Nanobody variants against UniProt Q9P4D8

Target, the protein with UniProt accession Q9P4D8: MDFMKPETVLDLGNIRDALVRMEDTIIFNFIERSQFYASPSVYKVNQFPIPNFDGSFLDWLLSQHERIHSQVRRYDAPDEVPFFPNVLEKTFLPKINYPSVLASYADEINVNKEILKIYTSEIVPGIAAGSGEQEDNLGSCAMADIECLQSLSRRIHFGRFVAEAKFISEGDKIVDLIKKRDVEGIEALITNAEVEKRILDRLLEKGRAYGTDPTLKFTQHIQSKVKPEVIVKIYKDFVIPLTKKVEVDYLLRRLEDEEDDDATQKSGGYVDRFLSSGLY

Starting nanobody, numbered sequentially along the chain: QVQLVESGGGLVQAGGSLRLSCAASGFKFRSYGMAWFRRAPGKEREFVAYIYSDGGRTEYTDSVKGRFTISRDHAKNTVSLQMNSLRPEDTAVYYCAKDWEYEDVYFDHWGQGTRVTVSA

The predicted pose of the binder on its target:
């Protein structure tokens, strides 16, 4: 998928391929984080004397990574969503003008505060090697946490692309539900229990495959791998529900872009202009 | 209402060819992946071929690779299955199916099927 080519972004196969690759990244990142103890001091507000900062060690470290990465255009990309939007800085590289693929309010659909809360309170305790502290490894632990959080954020917020693609394909059905503000009806329309079961079954198979690879067990400073059932539980309880929340929140506002079309003679919605210019 | 109508089945001798067609209506055809499945007598339905909405990517079950070609025509809202070098084991009812879901494959609508018989 190429964000400079809108026709590739909302393509069913490209979306499906991207979501499957994000699964592998999340599993890998969980395995890397599982080699550390829970280390609750990493997440305690003001546990360390960080100058001019009120927050946890993880909050500080992630915010500094995001500030630096914004200067090299990371958060100019449509699929990157920051945890700390207020720390982003102007890029010193030439600007990239990505074509509009998502609705104008897409940047406002951001559940990273909830992801961070769930990650520290539910996910870390479920995947950590033990419940104690590893004072010698706080920085390395927090770096593994950042990789987990960023991969979870990308996967969950990719629901905005899924929602836009579903709107284009099923728009007539969704429009009536949006007008009624029928949150439950929208959620039911975008939910497929059989597909969700297949996702969970695939995660279980992947988790088992990683756990049975002799080269991963013996040649990479062997640690206990995350139990496959824990990965499945995290997806079932958090990743899938938060993705649906992103989709519902995106869809509920989708007609805001269409309402402006009545004020112009040739203006279509962002989707209509995008499709009329593409290779579809 | 979504409708998928298969045609082009019939009786053919081994080594012969047939072209199946599926006329699609009641949905935005170009937005969806499409597939062919088959059910042999006394067997469960099995995957044959899939074509993505872009028309450029295709997938086949191993037993038909190199012999069958799936294609689609967005102007006519049709998906086709060109079946060459037919074998008696290709005897089945062939079904057209519409894919719905982005996170994994899910076929939400099916045609009534068209019968293909390959004689030895």
């Amino acid at each position: 998928m190429d964000f400079m080519k809108p026709e590739t972004v909302l393509d069913l196969g490209n979306i499906r391929d991207a979501l499957v690759r994000m699964e592998d990244t999340i599993i890998f990142n969980f395995i890397e984080r599982s080699q550390f103890y829970a280390s609750p001091s990493v997440y305690k507000v003001n546990q360390f004397p960080i100058p001019n900062f009120d927050g946890s060690f993880l909050d500080w470290l992630l915010s500094q990574h995001e500030r630096i990465h914004s200067q090299v255009r990371r958060y100019d990309a449509p699929d990157e969503v920051p945890f700390f939007p207020n720390v982003l800085e102007k890029t010193f590289l030439p600007k990239i003008n990505y074509p509009s693929v998502l609705a104008s309010y897409a940047d406002e659909i951001n559940v990273n505060k909830e992801i961070l809360k769930i990650y520290t309170s539910e996910i870390v305790p479920g995947i950590a090697a033990g419940s104690g502290e590893q004072e010698d490894n706080l920085g390395s632990c927090a770096m593994a946490d950042i990789e987990c959080l960023q991969s979870l954020s990308r996967r969950i917020h990719f629901g905005r692309f899924v929602a836009e693609a579903k709107f284009i394909s099923e728009g007539d059905k969704i429009v009536d539900l949006i007008k009624k503000r029928d949150v439950e009806g929208i959620e039911a329309l975008i939910t497929n229990a059989e597909v969700e079961k297949r996702i969970l079954d695939r995660l279980l198979e992947k988790g088992r495959a990683y756990g049975t690879d002799p080269t991963l067990k013996f040649t990479q400073h062997i640690q206990s791998k995350v139990k496959p059932e824990v990965i499945v539980k995290i997806y079932k309880d958090f990743v899938i529900p938060l993705t649906k929340k992103v989709e519902v929140d995106y869809l509920l506002r989708r007609l805001e872009d269409e309402e402006d079309d009545d004020a112009t003679q040739k203006s279509g919605g962002y989707v209509d202009r995008f499709l009329s210019s593409g290779l579809y | 209402q979504v409708q998928l109508v298969e045609s082009g089945g019939g009786l053919v001798q081994a080594g012969g060819s047939l072209r199946l067609s599926c006329a699609a209506s009641g949905f935005k055809f170009r937005s969806y992946g499409m597939a062919w499945f088959r059910r042999a007598p006394g067997k469960e339905r099995e995957f044959v071929a899939y074509i993505y909405s872009d028309g450029g990517r295709t997938e086949y079950t191993d037993s038909v690779k190199g012999r069958f070609t799936i294609s689609r025509d967005h102007a006519k809202n049709t998906v086709s299955l060109q079946m060459n070098s037919l074998r008696p084991e290709d005897t089945a009812v062939y079904y057209c199916a519409k894919d719905w879901e982005y996170e994994d494959v899910y076929f939400d609508h099916w045609g009534q099927g068209t019968r293909v018989t390959v004689s030895a």

All structures and binding outcomes described here were computed, and none was measured in an experiment.

The first variant was E101N, in CDR3. Binder E101 formed a salt bridge with target K166, rested against V195 and made a backbone hydrogen bond to R16. The substitution was predicted to be tolerated, and the starting design stayed in place. The pose shifted, bringing N101 against target L12 while binder W100 picked up K166, T191 and N192. These contacts may have offset the lost ones.

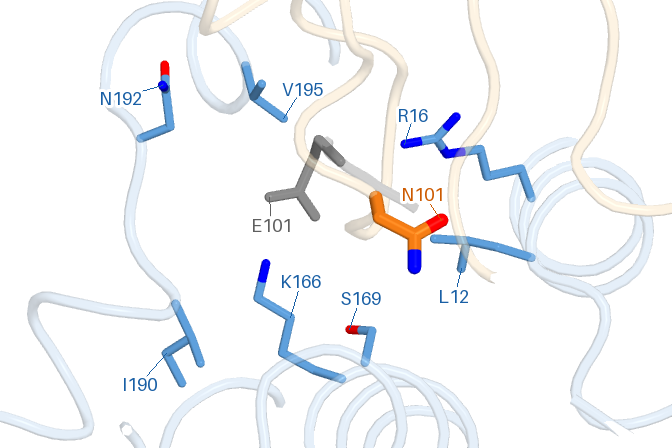
E101N near target L12, R16, K166 and V195, with the old side chain gray, the new one orange and target residues blue. Here and below, any dashes link polar atoms that lie close in one sampled model; only those that persist from model to model count as bonds in the text.

G33M changed a CDR1 glycine that only grazed target L12. By the model, this variant was less likely to bind, and it was dropped. It could not be placed reliably on the target, possibly because there was too little room for methionine.

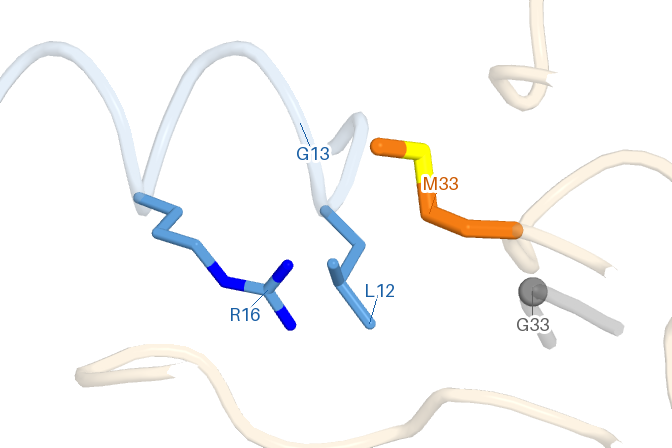
G33M with target L12, G13 and R16.

E101G removed the glutamate side chain that met target K166 and V195. It was predicted to be advantageous and became the best design so far. G101 kept the backbone hydrogen bond to target R16, although binder D104 lost its own. The contacts did not explain the gain, but glycine may have let the loop bend in a way that glutamate and asparagine resisted.

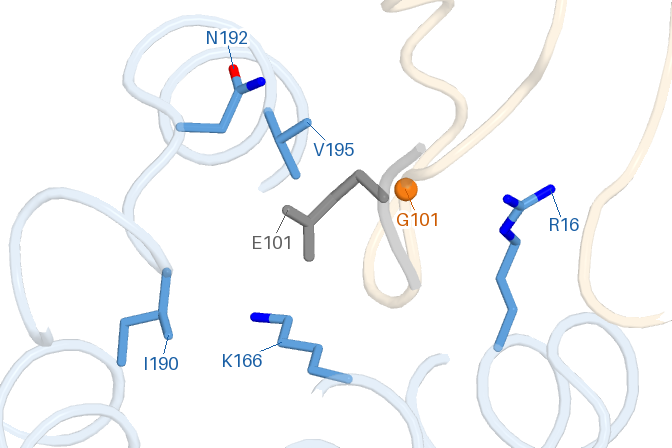
E101G with target R16, K166 and V195.

R57E reversed the charge of a CDR2 arginine that was paired with target D17. The prediction was severely damaging, and R57 stayed. No dependable pose emerged. A glutamate facing target D17, with D11 nearby, probably turned attraction into repulsion.

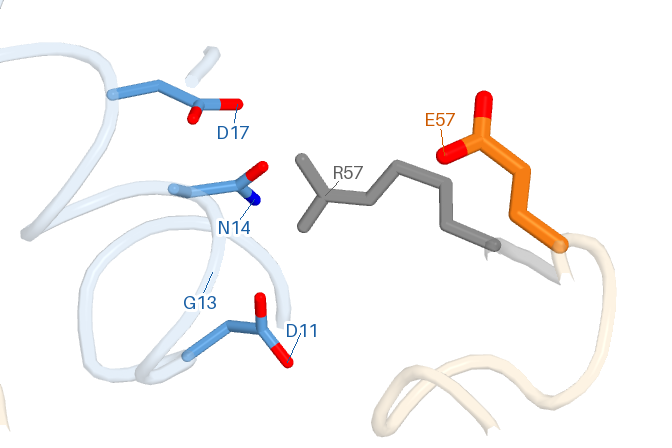
R57E with target D11, G13, N14 and D17.

S53H/D54H altered CDR2, where S53 hydrogen-bonded to target D11 and D54 lay just within reach of it. The pair was predicted to be tolerated, but was not carried forward. In a shifted pose, H54 took over the bond to D11 and touched target Y280, and both histidines leaned on target L275. Binder Y102 meanwhile lost target I15 and V162, so gains and losses may have cancelled.

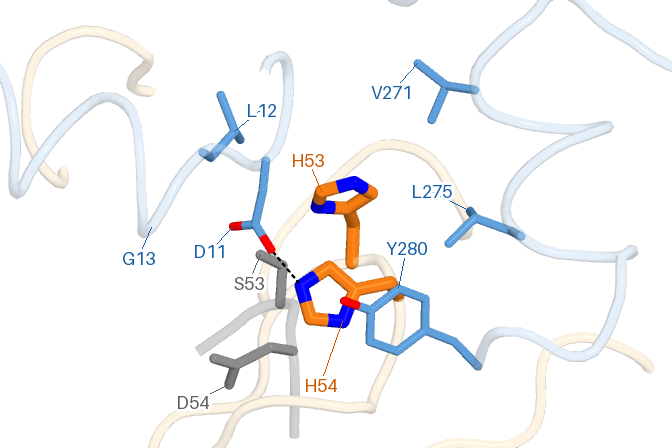
S53H/D54H with target D11, L275 and Y280.

G101Q/V105W enlarged two CDR3 residues. G101 bonded through its backbone to target R16, and V105 by now only brushed R16, V195 and R198. The model made this variant far less likely to bind, and it was set aside. With no credible pose, crowding by tryptophan and loss of glycine's flexibility were both plausible, and neither substitution could be singled out.

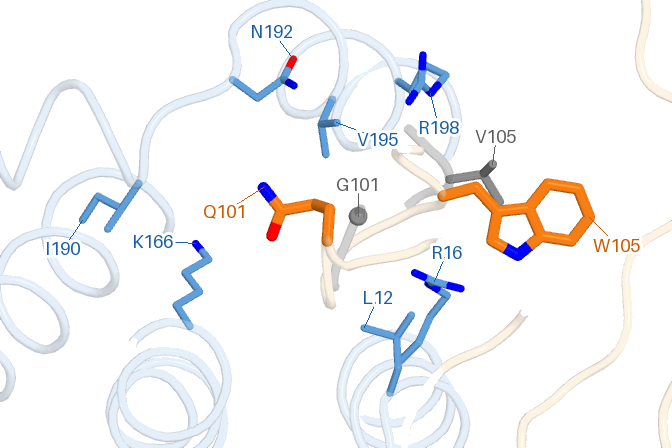
G101Q/V105W with target R16, K166, V195 and R198.

D54S/V105T placed hydroxyl groups at two lightly engaged binder positions, 54 beside target D11 and 105 beside R16, V195 and R198. This variant was more likely to bind, by the model, and both substitutions joined E101G in the best design so far. S54 hydrogen-bonded to target D11 in place of binder S53. T105 hydrogen-bonded to target R16 and, through its backbone, to R198. Serine may have relieved repulsion between aspartates, and threonine offered a polar group at about valine's size, but their contributions were not separated.

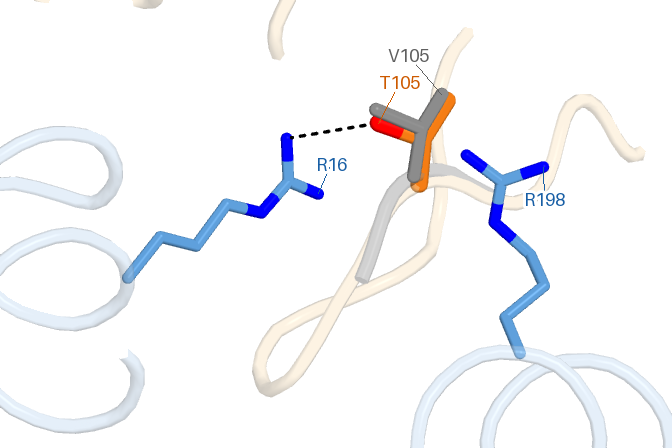
V105T with target R16 and R198.

R57S shortened the binder arginine, which at this stage held target D17 in a salt bridge and bonded to the backbone of G13. It was predicted to be strongly damaging and was discarded. The model found no convincing placement. Since a neutral residue fared badly too, repulsion was probably not the whole explanation for R57E, and the arginine's own contacts appeared to matter.

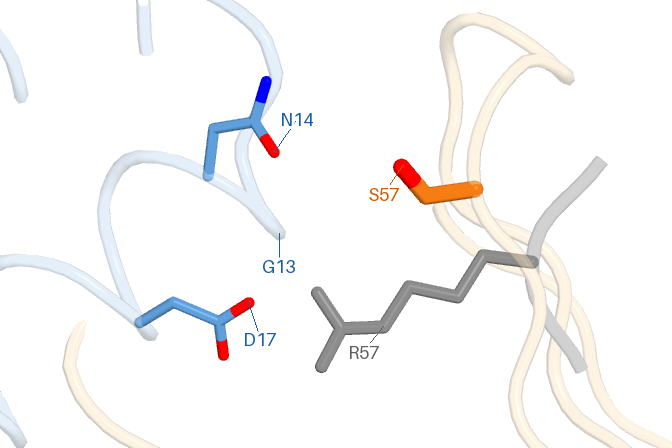
R57S with target G13, N14 and D17.

Y102Q replaced a CDR3 tyrosine that lay against target L12, A165 and K166, with a hydrogen bond to S169 and a backbone bond to R16. Predicted binding was essentially unchanged, so the best design so far kept tyrosine. Q102 retained the backbone bond, met target V162 and I190, and hydrogen-bonded to E247. These new partners seemed to compensate for the missing ring.

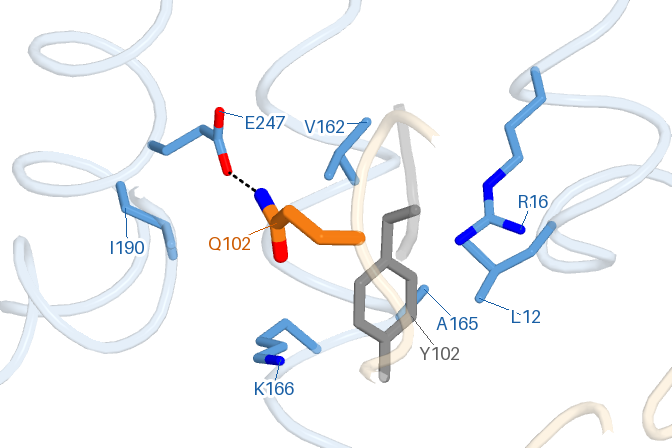
Y102Q with target R16, V162, I190 and E247.

S31L changed a CDR1 serine resting on target S169. The model rated it tolerated, and it was not adopted. L31 kept that contact and reached target L275, but binder K28 and Y32 no longer packed against S169. The larger side chain apparently rearranged contacts without a net benefit.

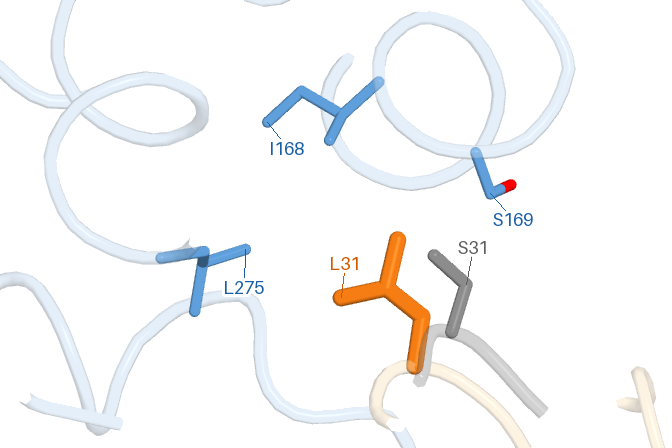
S31L with target I168, S169 and L275.

Y102F removed the hydroxyl from the binder tyrosine that bonded to target S169 and sat against L12, A165 and K166. The substitution was predicted to be advantageous and was added to the best design so far. F102 kept the packing and the backbone bond to target R16, and now simply rested on S169. A partly buried hydroxyl may have cost more in lost water contacts than its hydrogen bond repaid.

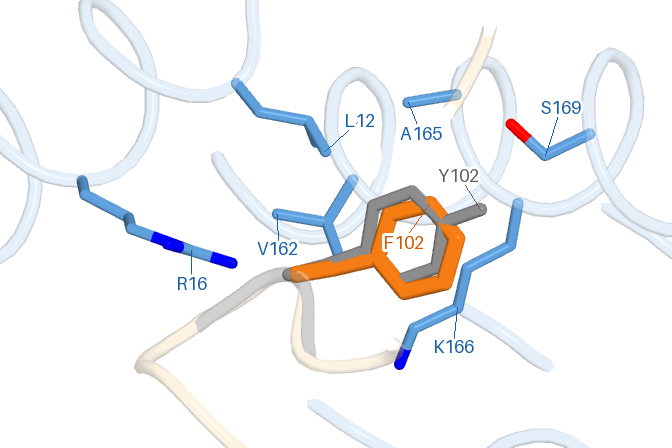
Y102F with target L12, R16, A165, K166 and S169.

T105D put a negative charge where the binder's threonine hydrogen-bonded to target R16 and, by its backbone, to R198. Binding became far less likely, by the model, and T105 was retained. There was no trustworthy pose to show why. Although arginines might seem to invite an acid, another carboxylate beside binder E103 and D104 may have disturbed the loop, as may the loss of threonine's branched shape.

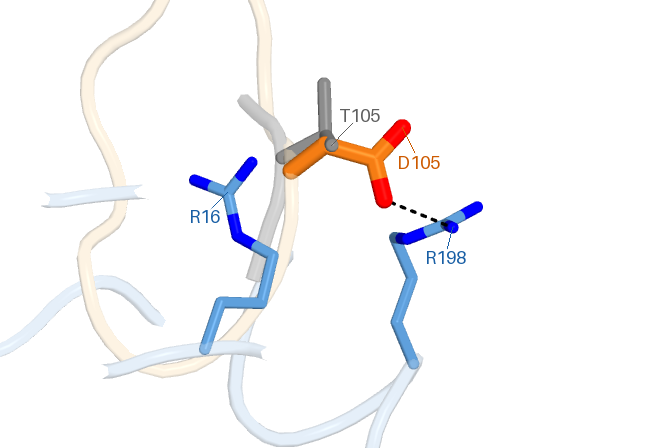
T105D with target R16 and R198.

Y32T replaced a CDR1 tyrosine that lay on target S169 and hydrogen-bonded to its backbone and to E170. This was predicted to be highly damaging and was not kept. The placement of the nanobody became uncertain. Threonine also carries a hydroxyl, but was probably too short to reach the same partners.

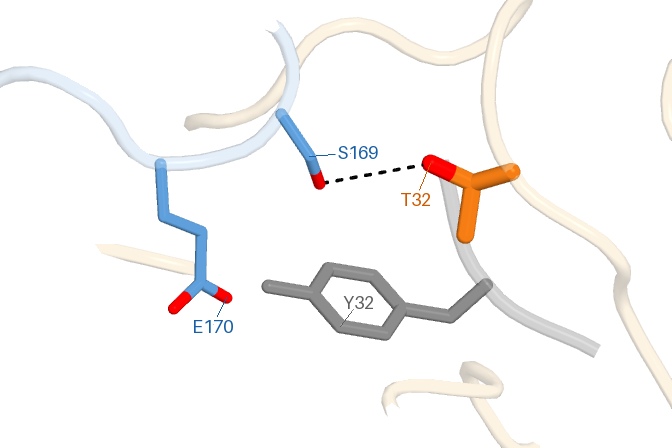
Y32T with target S169 and E170.

Y32S/R57H changed both the binder tyrosine at target S169 and E170 and the arginine paired with target D17. The variant was much less likely to bind, by the model, and was rejected. It gave no reliable pose. The result agreed with the single substitutions at both positions, though it could not be assigned to either.

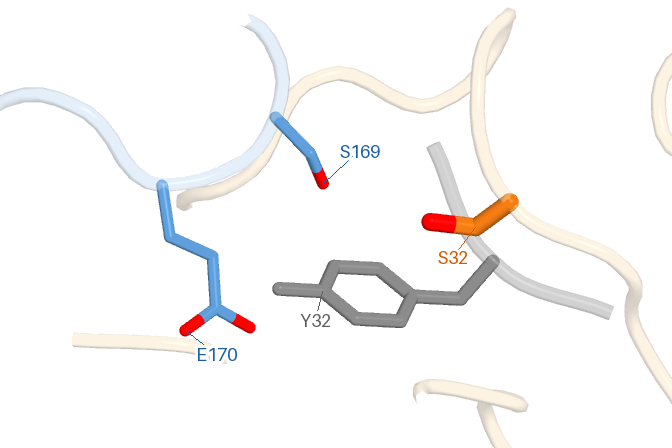
Y32S with target S169 and E170.

The best design overall carried D54S/E101G/Y102F/V105T. By the model it was far more likely to bind than the start, and its interface was predicted with moderate confidence.

Final nanobody: QVQLVESGGGLVQAGGSLRLSCAASGFKFRSYGMAWFRRAPGKEREFVAYIYSSGGRTEYTDSVKGRFTISRDHAKNTVSLQMNSLRPEDTAVYYCAKDWGFEDTYFDHWGQGTRVTVSA

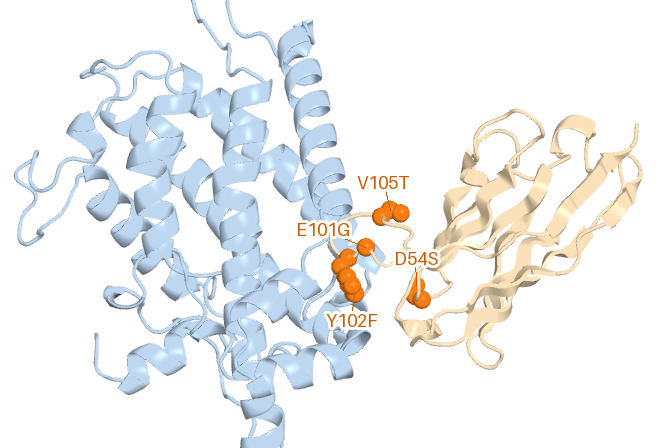
The whole final complex, with the target pale blue, the binder pale orange and the side chains that differ from the start as orange spheres.

Against this target, the predictions favored a long, positive side chain at binder position 57 to pair with target D17, and a tyrosine at 32 to reach target S169 and E170. They also favored a binder that surrounded target R16, using a salt bridge from D99, hydrogen bonds from Y50 and T105, and the backbones of G101 and F102. Glycine was preferred at 101, and a nonpolar ring at 102 against target L12, A165 and K166. Small hydroxyl side chains at 54 and 105 were favored as a pair. In the final model, binder E103 paired with target K166, binder D104 with target R198 and R202, and binder Y106 lay on target N192, E194 and V195, although no variant tested these positions.

The predictions argued against replacing binder R57 or Y32, putting methionine at 33 or aspartate at 105, and enlarging 101 and 105 together. Reaching for target L275 from binder positions 31, 53 and 54 brought no predicted benefit.